Side-chain edits in a minibinder against KhpA

The target is the bacterial RNA-binding protein KhpA: MFSPMTPKDFLSFIINALVSHEADVIIEQREDELGTLLTLKVNTQDMGTIIGKEGKTINAIRTVLRVYGSKMDARVNLKVIED

The starting design is a minibinder of 94 residues: EEEEEEEEEEEEEEDDDDEEDDEDDEERVKALLFLNRKVQRRAQRMMRSAGDDGSPSPDEIRIILYPYRLLFYILREAMDYVRRRRRRRRRKRQ

The predicted pose of the binder on its target:
Amino acid sequence: MFSPMTPKDFLSFIINALVSHEADVIIEQREDELGTLLTLKVNTQDMGTIIGKEGKTINAIRTVLRVYGSKMDARVNLKVIED
Amino acid sequence: EEEEEEEEEEEEEEDDDDEEDDEDDEERVKALLFLNRKVQRRAQRMMRSAGDDGSPSPDEIRIILYPYRLLFYILREAMDYVRRRRRRRRRKRQ
Repeated sequence: MFSPMTPKDFLSFIINALVSHEADVIIEQREDELGTLLTLKVNTQDMGTIIGKEGKTINAIRTVLRVYGSKMDARVNLKVIED
Repeated sequence: EEEEEEEEEEEEEEDDDDEEDDEDDEERVKALLFLNRKVQRRAQRMMRSAGDDGSPSPDEIRIILYPYRLLFYILREAMDYVRRRRRRRRRKRQ
């Protein structure tokens, strides 16, 4: 029953460790011509935490997803939705 | 003697860029360590809340820790990835 962890699941474990409002986290996974696209939406109060100073935290998350994708033979991209 | 072209000696900007790249990579490693710490704390919270009395069974421990073990492995690989890129950009001039 344990299929390989999906990109969405992998990202959710990271995001849930960072945010204060886990119930507001929305992650969607869809395919595009570049591979797998993850879109992330979080509570406005958690947006600064996800982005980090000068975007360093979100870029670190993107790096982690790149390494994850390399190991899972998948191309994974991340977009953060601002609302 | 390699003073063939003084125009190629505009390396002071390259040196500054190289130093700034090192600083940027260090900040990336710090951000990765930050993520690692947050993931560790969440795993501990999940284990504490598992089981009827806060003592998760062996199977619950395995299920809780499995995704976090992968996360820690990937985080370490990501830090190595960043450090390898830094080494490639530094080109040996010393």

The site is a mostly helical surface of the target, where hydrophobic residues such as Phe10, Phe13, Leu18, Ala60 and Val64 lie alongside the charged Glu22, Lys56 and Lys71. Two binder helices cover it. Every structure and binding outcome described here is a computational prediction rather than a measurement. Each mutant is made from, and compared with, the best design so far, called the parent.

1. Once I74M, L75S and V82I are in the sequence, affinity is predicted to be lower. In the binder's second helix, Ile74 lies against target Phe10, Val64, Val67, Tyr68 and Lys71, whereas methionine keeps only Val67. Positions 75 and 82 lose their glancing contacts with target Val64 and Thr63. Thinner hydrophobic packing is a likely cause, although no single edit can be blamed, and the parent stays.

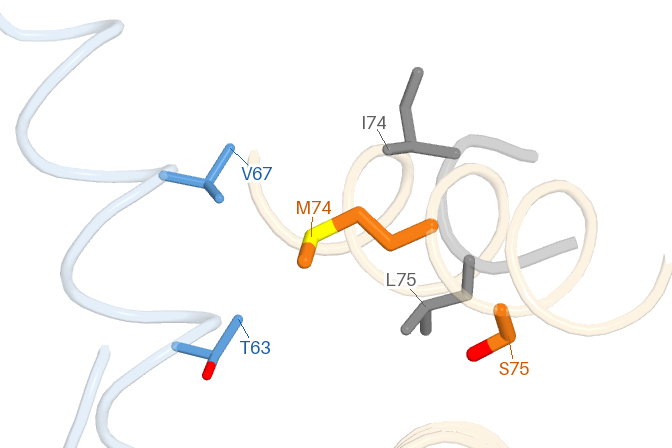
I74M and L75S near target Thr63 and Val67, with old side chains in gray, new ones in orange and target residues in blue. Only one of the repeated predictions is pictured each time, with dashes for its possible hydrogen bonds; a bond that most other predictions lack is treated as absent in the text.

2. The first-helix edit E27F greatly weakens predicted binding. Binder Glu27 rests against target Lys56, but with phenylalanine the binder has no reliable placement. An acidic side chain presumably suits the neighbouring lysine better than an uncharged ring does. The edit is dropped.

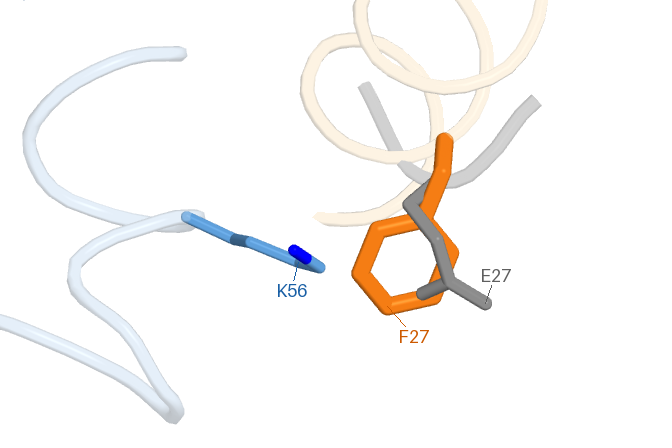
E27F, shown with target Lys56.

3. E27D with R42Y makes modelled binding essentially no different. Binder Asp27 stays against target Lys56 and forms a salt bridge with it. Further along the first helix, Tyr42 keeps the arginine's contacts with target Asn16 and Ala17, and replaces its salt bridge to Glu22 with a hydrogen bond. Both positions retain a polar partner, which may explain the tolerance. The parent is kept.

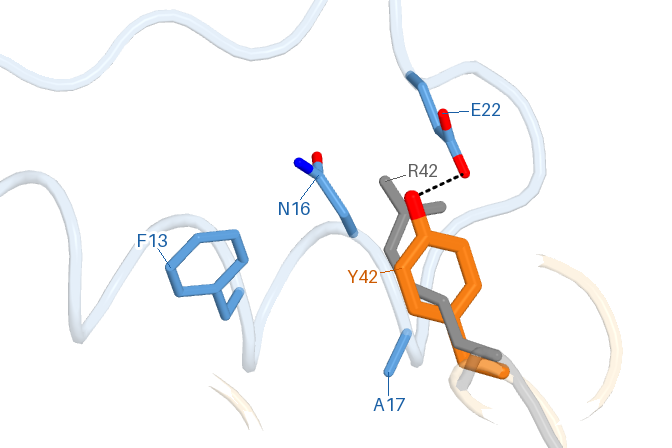
R42Y, shown with target Phe13, Asn16, Ala17 and Glu22.

4. The mutant carrying L32K, R42P and L71Y looks, in the prediction, like a far worse binder than the parent. It cannot be placed with confidence, so only the old contacts offer clues. Lysine brings a charge to where binder Leu32 meets target Ala60, proline removes the salt bridge to target Glu22 and may distort the helix, and tyrosine may crowd target Phe10, Phe13 and Ile14. Any of these could be responsible, and none is retained.

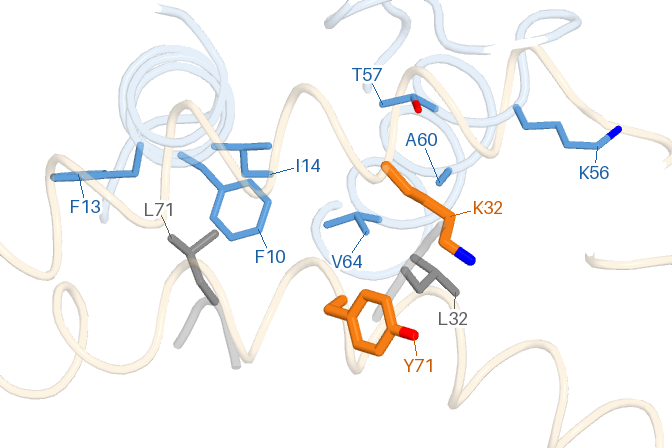
L71Y and L32K, shown with target Phe10, Phe13, Ile14, Lys56, Ala60 and Val64.

5. Per the model, L32I probably boosts affinity for the target. This first-helix side chain trades its contact with target Ala60 for one with Val64. Elsewhere, binder Tyr81 gains contact with target Val67, while binder Tyr73 leaves target Lys71. Isoleucine is similarly hydrophobic but branches nearer the backbone, so the benefit seems to be one of shape. This mutant becomes the parent.

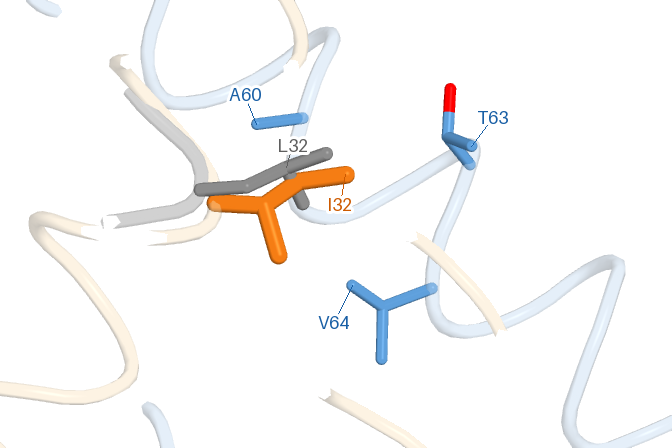
L32I, shown with target Ala60, Thr63 and Val64.

6. Once P67V, L70Y and Y81D are in the second helix, affinity is expected to be much lower. Binder Val67 adds target Phe10 to its contacts, and Tyr70 moves from target Phe2, Met5 and Met72 to Phe10, Tyr68 and Lys71. Binder Asp81 loses the tyrosine's hydrogen bond to target Arg66 and its packing against Val67. The whole binder shifts, taking its Ile32 off target Val64 and bringing its Arg28 near the like-charged target Arg66. These losses apparently outweigh the new contacts, and the edits are discarded.

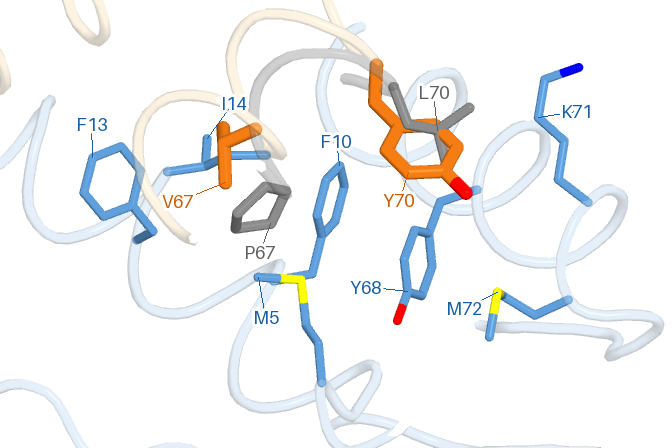
L70Y and P67V, shown with target Met5, Phe10, Phe13, Tyr68, Lys71 and Met72.

7. The loop edit E3D leaves predicted binding about as it is. Neither acid holds a lasting contact with the target, and the charge is conserved. Binder Tyr73 regains target Lys71 without evident benefit, so the parent stands.

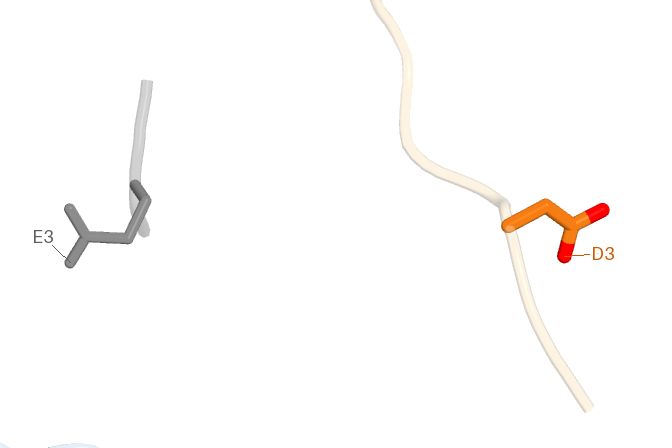
E3D, with no target residue close enough to be drawn.

8. E9L with Y66R makes computed binding stronger. Binder position 9, in a loop, has no stable target contact before or after. In the second helix, Tyr66 only grazes target Met1, Phe2 and Ser3, and arginine gives up even that. The contacts do not explain the gain, nor show which edit supplies it. Both are carried forward.

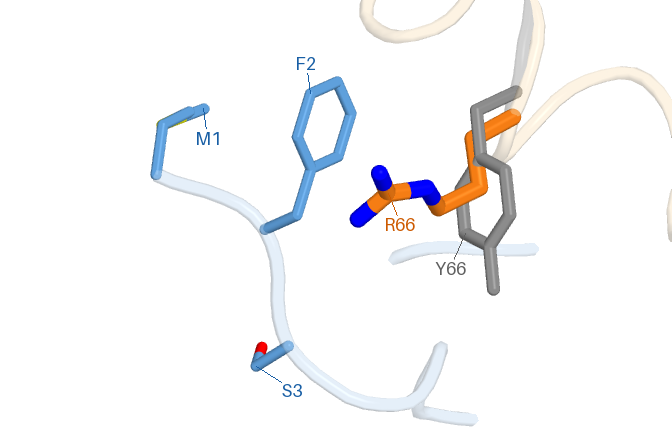
Y66R, shown with target Met1, Phe2 and Ser3.

9. The I64Y mutant looks like a worse binder than the parent in the model. Neither side chain at this second-helix position steadily touches the target, yet binder Tyr81 loses its packing against target Thr63 and its hydrogen bond to Arg66. The larger ring may act indirectly, by changing how the helix sits. Isoleucine is kept.

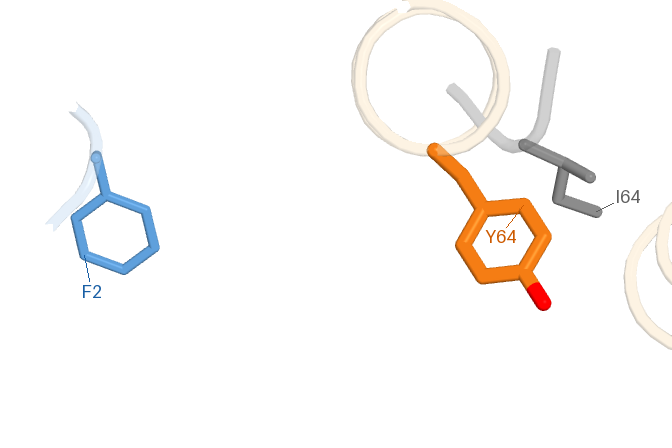
I64Y, shown with target Phe2.

10. Per the model, E4D and E7T together probably do not alter affinity. Both lie in a binder loop and engage the target neither before nor after. The hydrogen bond from binder Tyr81 to target Arg66 disappears here too, which suggests that its loss alone does not account for the previous result. The parent is unchanged.

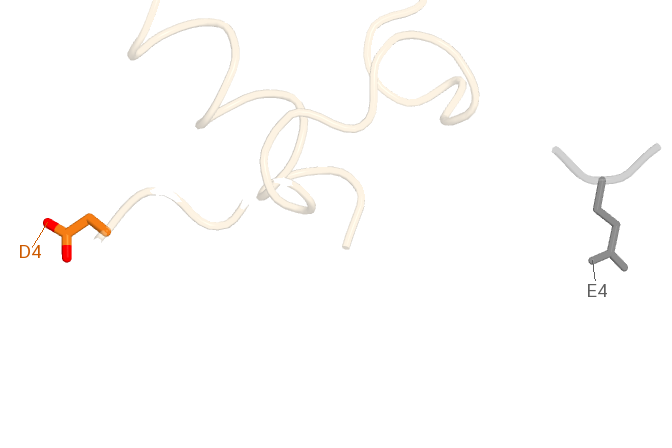
E4D, with no target residue near enough to appear.

11. Once L70F is in the sequence, predicted affinity is about the same. Binder Leu70 touches target Met5 and Met72, while phenylalanine keeps Met5 and reaches the target's aromatic Phe2, Phe10 and Tyr68. Binder Ile74 meanwhile loses target Val67, so gains and losses may cancel. The edit is not adopted here.

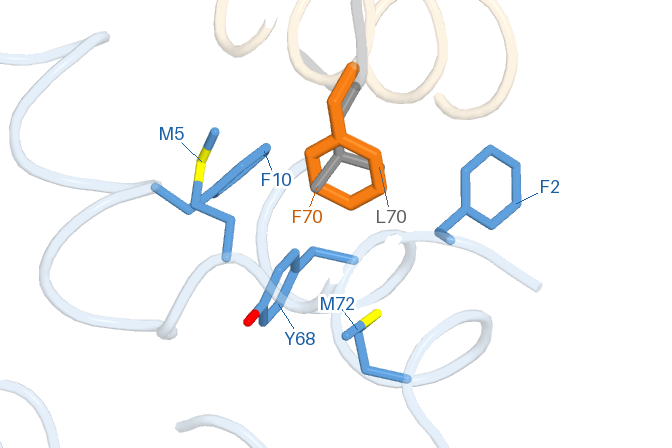
L70F, shown with target Phe2, Met5, Phe10, Tyr68 and Met72.

12. The loop edit E7T, joined by L70F and L71V in the second helix, strengthens modelled binding. Binder Thr7 makes no lasting contact, Phe70 lies against target Met5, Phe10 and Tyr68, and Val71 keeps target Phe10 and Phe13 while exchanging Ile14 for Met5. Binder Ile74 again loses target Val67. Since E7T and L70F each appear in a neutral mutant, the smaller valine may help by making room for the adjacent ring, but L71V is not tested alone. All three edits enter the parent.

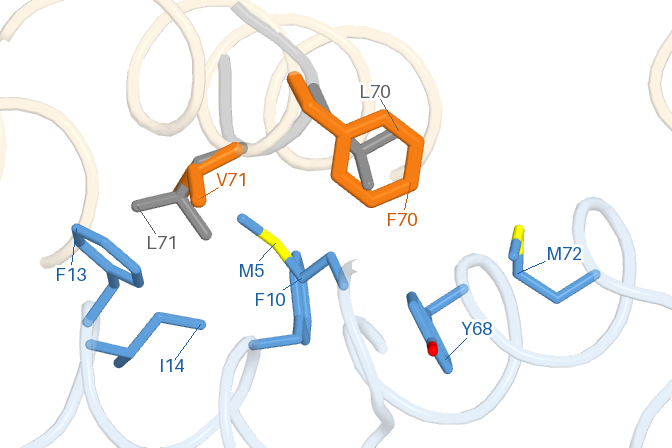
L70F and L71V, shown with target Met5, Phe10, Phe13, Ile14, Tyr68 and Met72.

13. P67N makes predicted binding scarcely different. In the second helix, asparagine preserves the proline's contact with target Phe13 and adds Met5, while binder Val39 and Val71 gain target Phe13 and Ile14, respectively. A polar amide may draw little benefit from such hydrophobic neighbours. Proline stays.

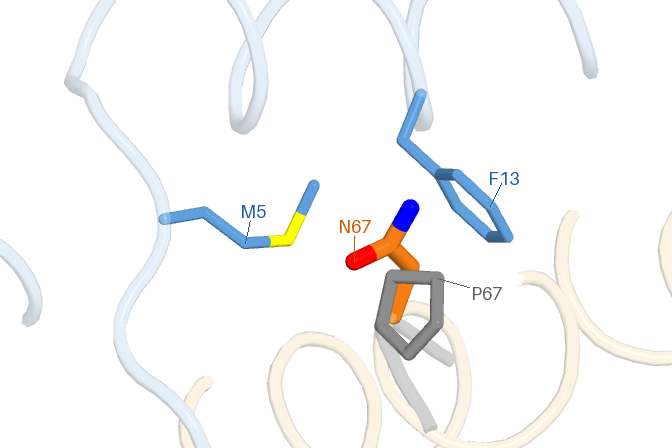
P67N, shown with target Met5 and Phe13.

14. The mutant with L35H, L75I and E77M looks, as modelled, like a much poorer binder than the parent. No dependable complex emerges. In the parent, binder Leu35 nestles among target Leu18, Ala60 and Ile61, Leu75 meets target Val64, and Glu77 forms a salt bridge with target Lys71. A polar histidine in the hydrophobic cluster, altered branching at 75 and the missing charge at 77 could each contribute. All are dropped.

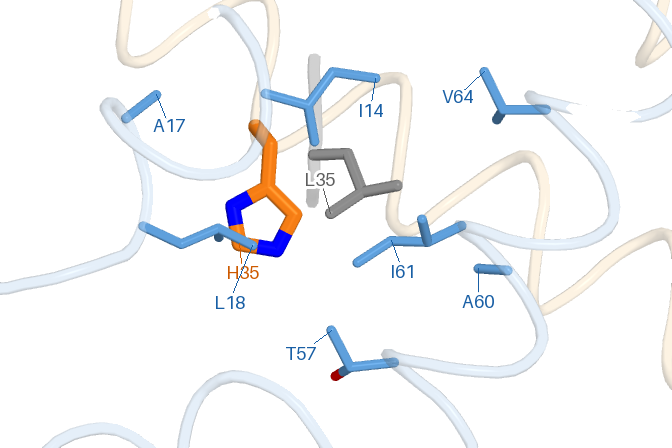
L35H, shown with target Ile14, Ala17, Leu18, Thr57, Ala60, Ile61 and Val64.

15. Per the model, E13L with L35I probably leaves affinity unaltered. Binder loop position 13 has no persistent contact in either form. Binder Ile35 keeps target Ala60 but loses Leu18 and Ile61, while binder Val39 gains target Ala17. Retained hydrophobicity and this nearby contact may offset the loss. Neither edit is taken up.

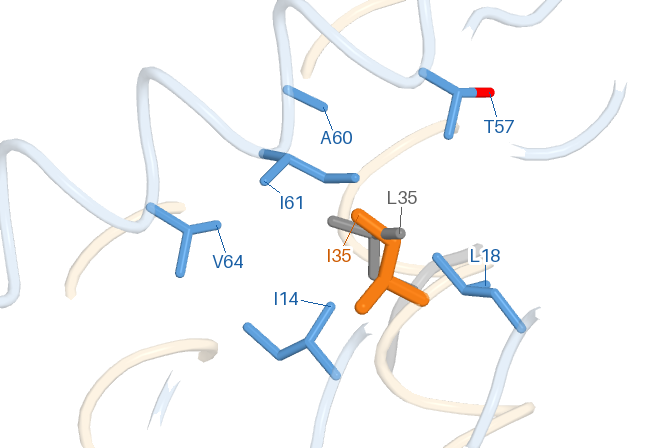
L35I, shown with target Ile14, Leu18, Thr57, Ala60, Ile61 and Val64.

16. Once E4D and I64Y are in the sequence, computed affinity is lower. Neither binder position holds a target contact before or after, so the interface offers no explanation. I64Y is the likelier cause, given its cost alone in mutant 9 and the tolerance of E4D in mutant 10. The parent is retained.

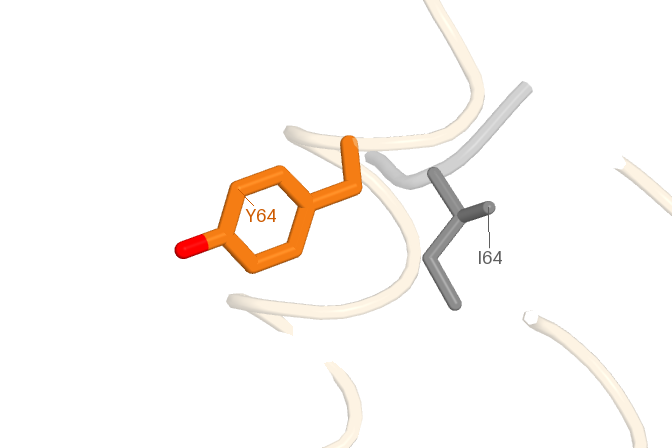
I64Y, with no target residue close enough to be drawn.

The best design overall is mutant 12, which carries E7T, E9L, L32I, Y66R, L70F and L71V. Its interface is modelled with confidence, and it is predicted to bind far better than the starting design.

Its sequence is: EEEEEETELEEEEEDDDDEEDDEDDEERVKAILFLNRKVQRRAQRMMRSAGDDGSPSPDEIRIILRPYRFVFYILREAMDYVRRRRRRRRRKRQ

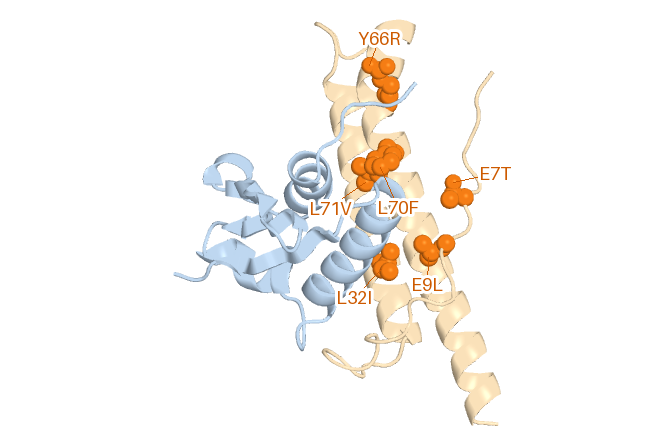
The whole final complex, with the target in pale blue, the binder in pale orange and side chains that differ from the start as orange spheres.

The predictions favor a binder whose two helices present closely fitted hydrophobic side chains. On the first helix, these are isoleucine at 32 against target Val64 and an aliphatic residue at 35 near target Leu18, Ala60 and Ile61. On the second, Phe70 paired with Val71 covers target Met5, Phe10 and Phe13, Ile74 meets target Phe10 and Tyr68, and Leu75 and Tyr81 lie against target Val64 and Val67. Around this core, the favored designs keep complementary polar groups: an acid at 27 for target Lys56, arginine or possibly tyrosine at 42 for target Glu22, and glutamate at 77 for target Lys71.

The clearest things to avoid in the binder are phenylalanine at 27 and tyrosine at 64, each of which lowers predicted affinity alone. Charged or polar replacements at 32, 35 and 75, proline at 42, tyrosine at 71, methionine at 74 and aspartate at 81 also appear unfavorable, although that evidence comes only from mutants with several edits.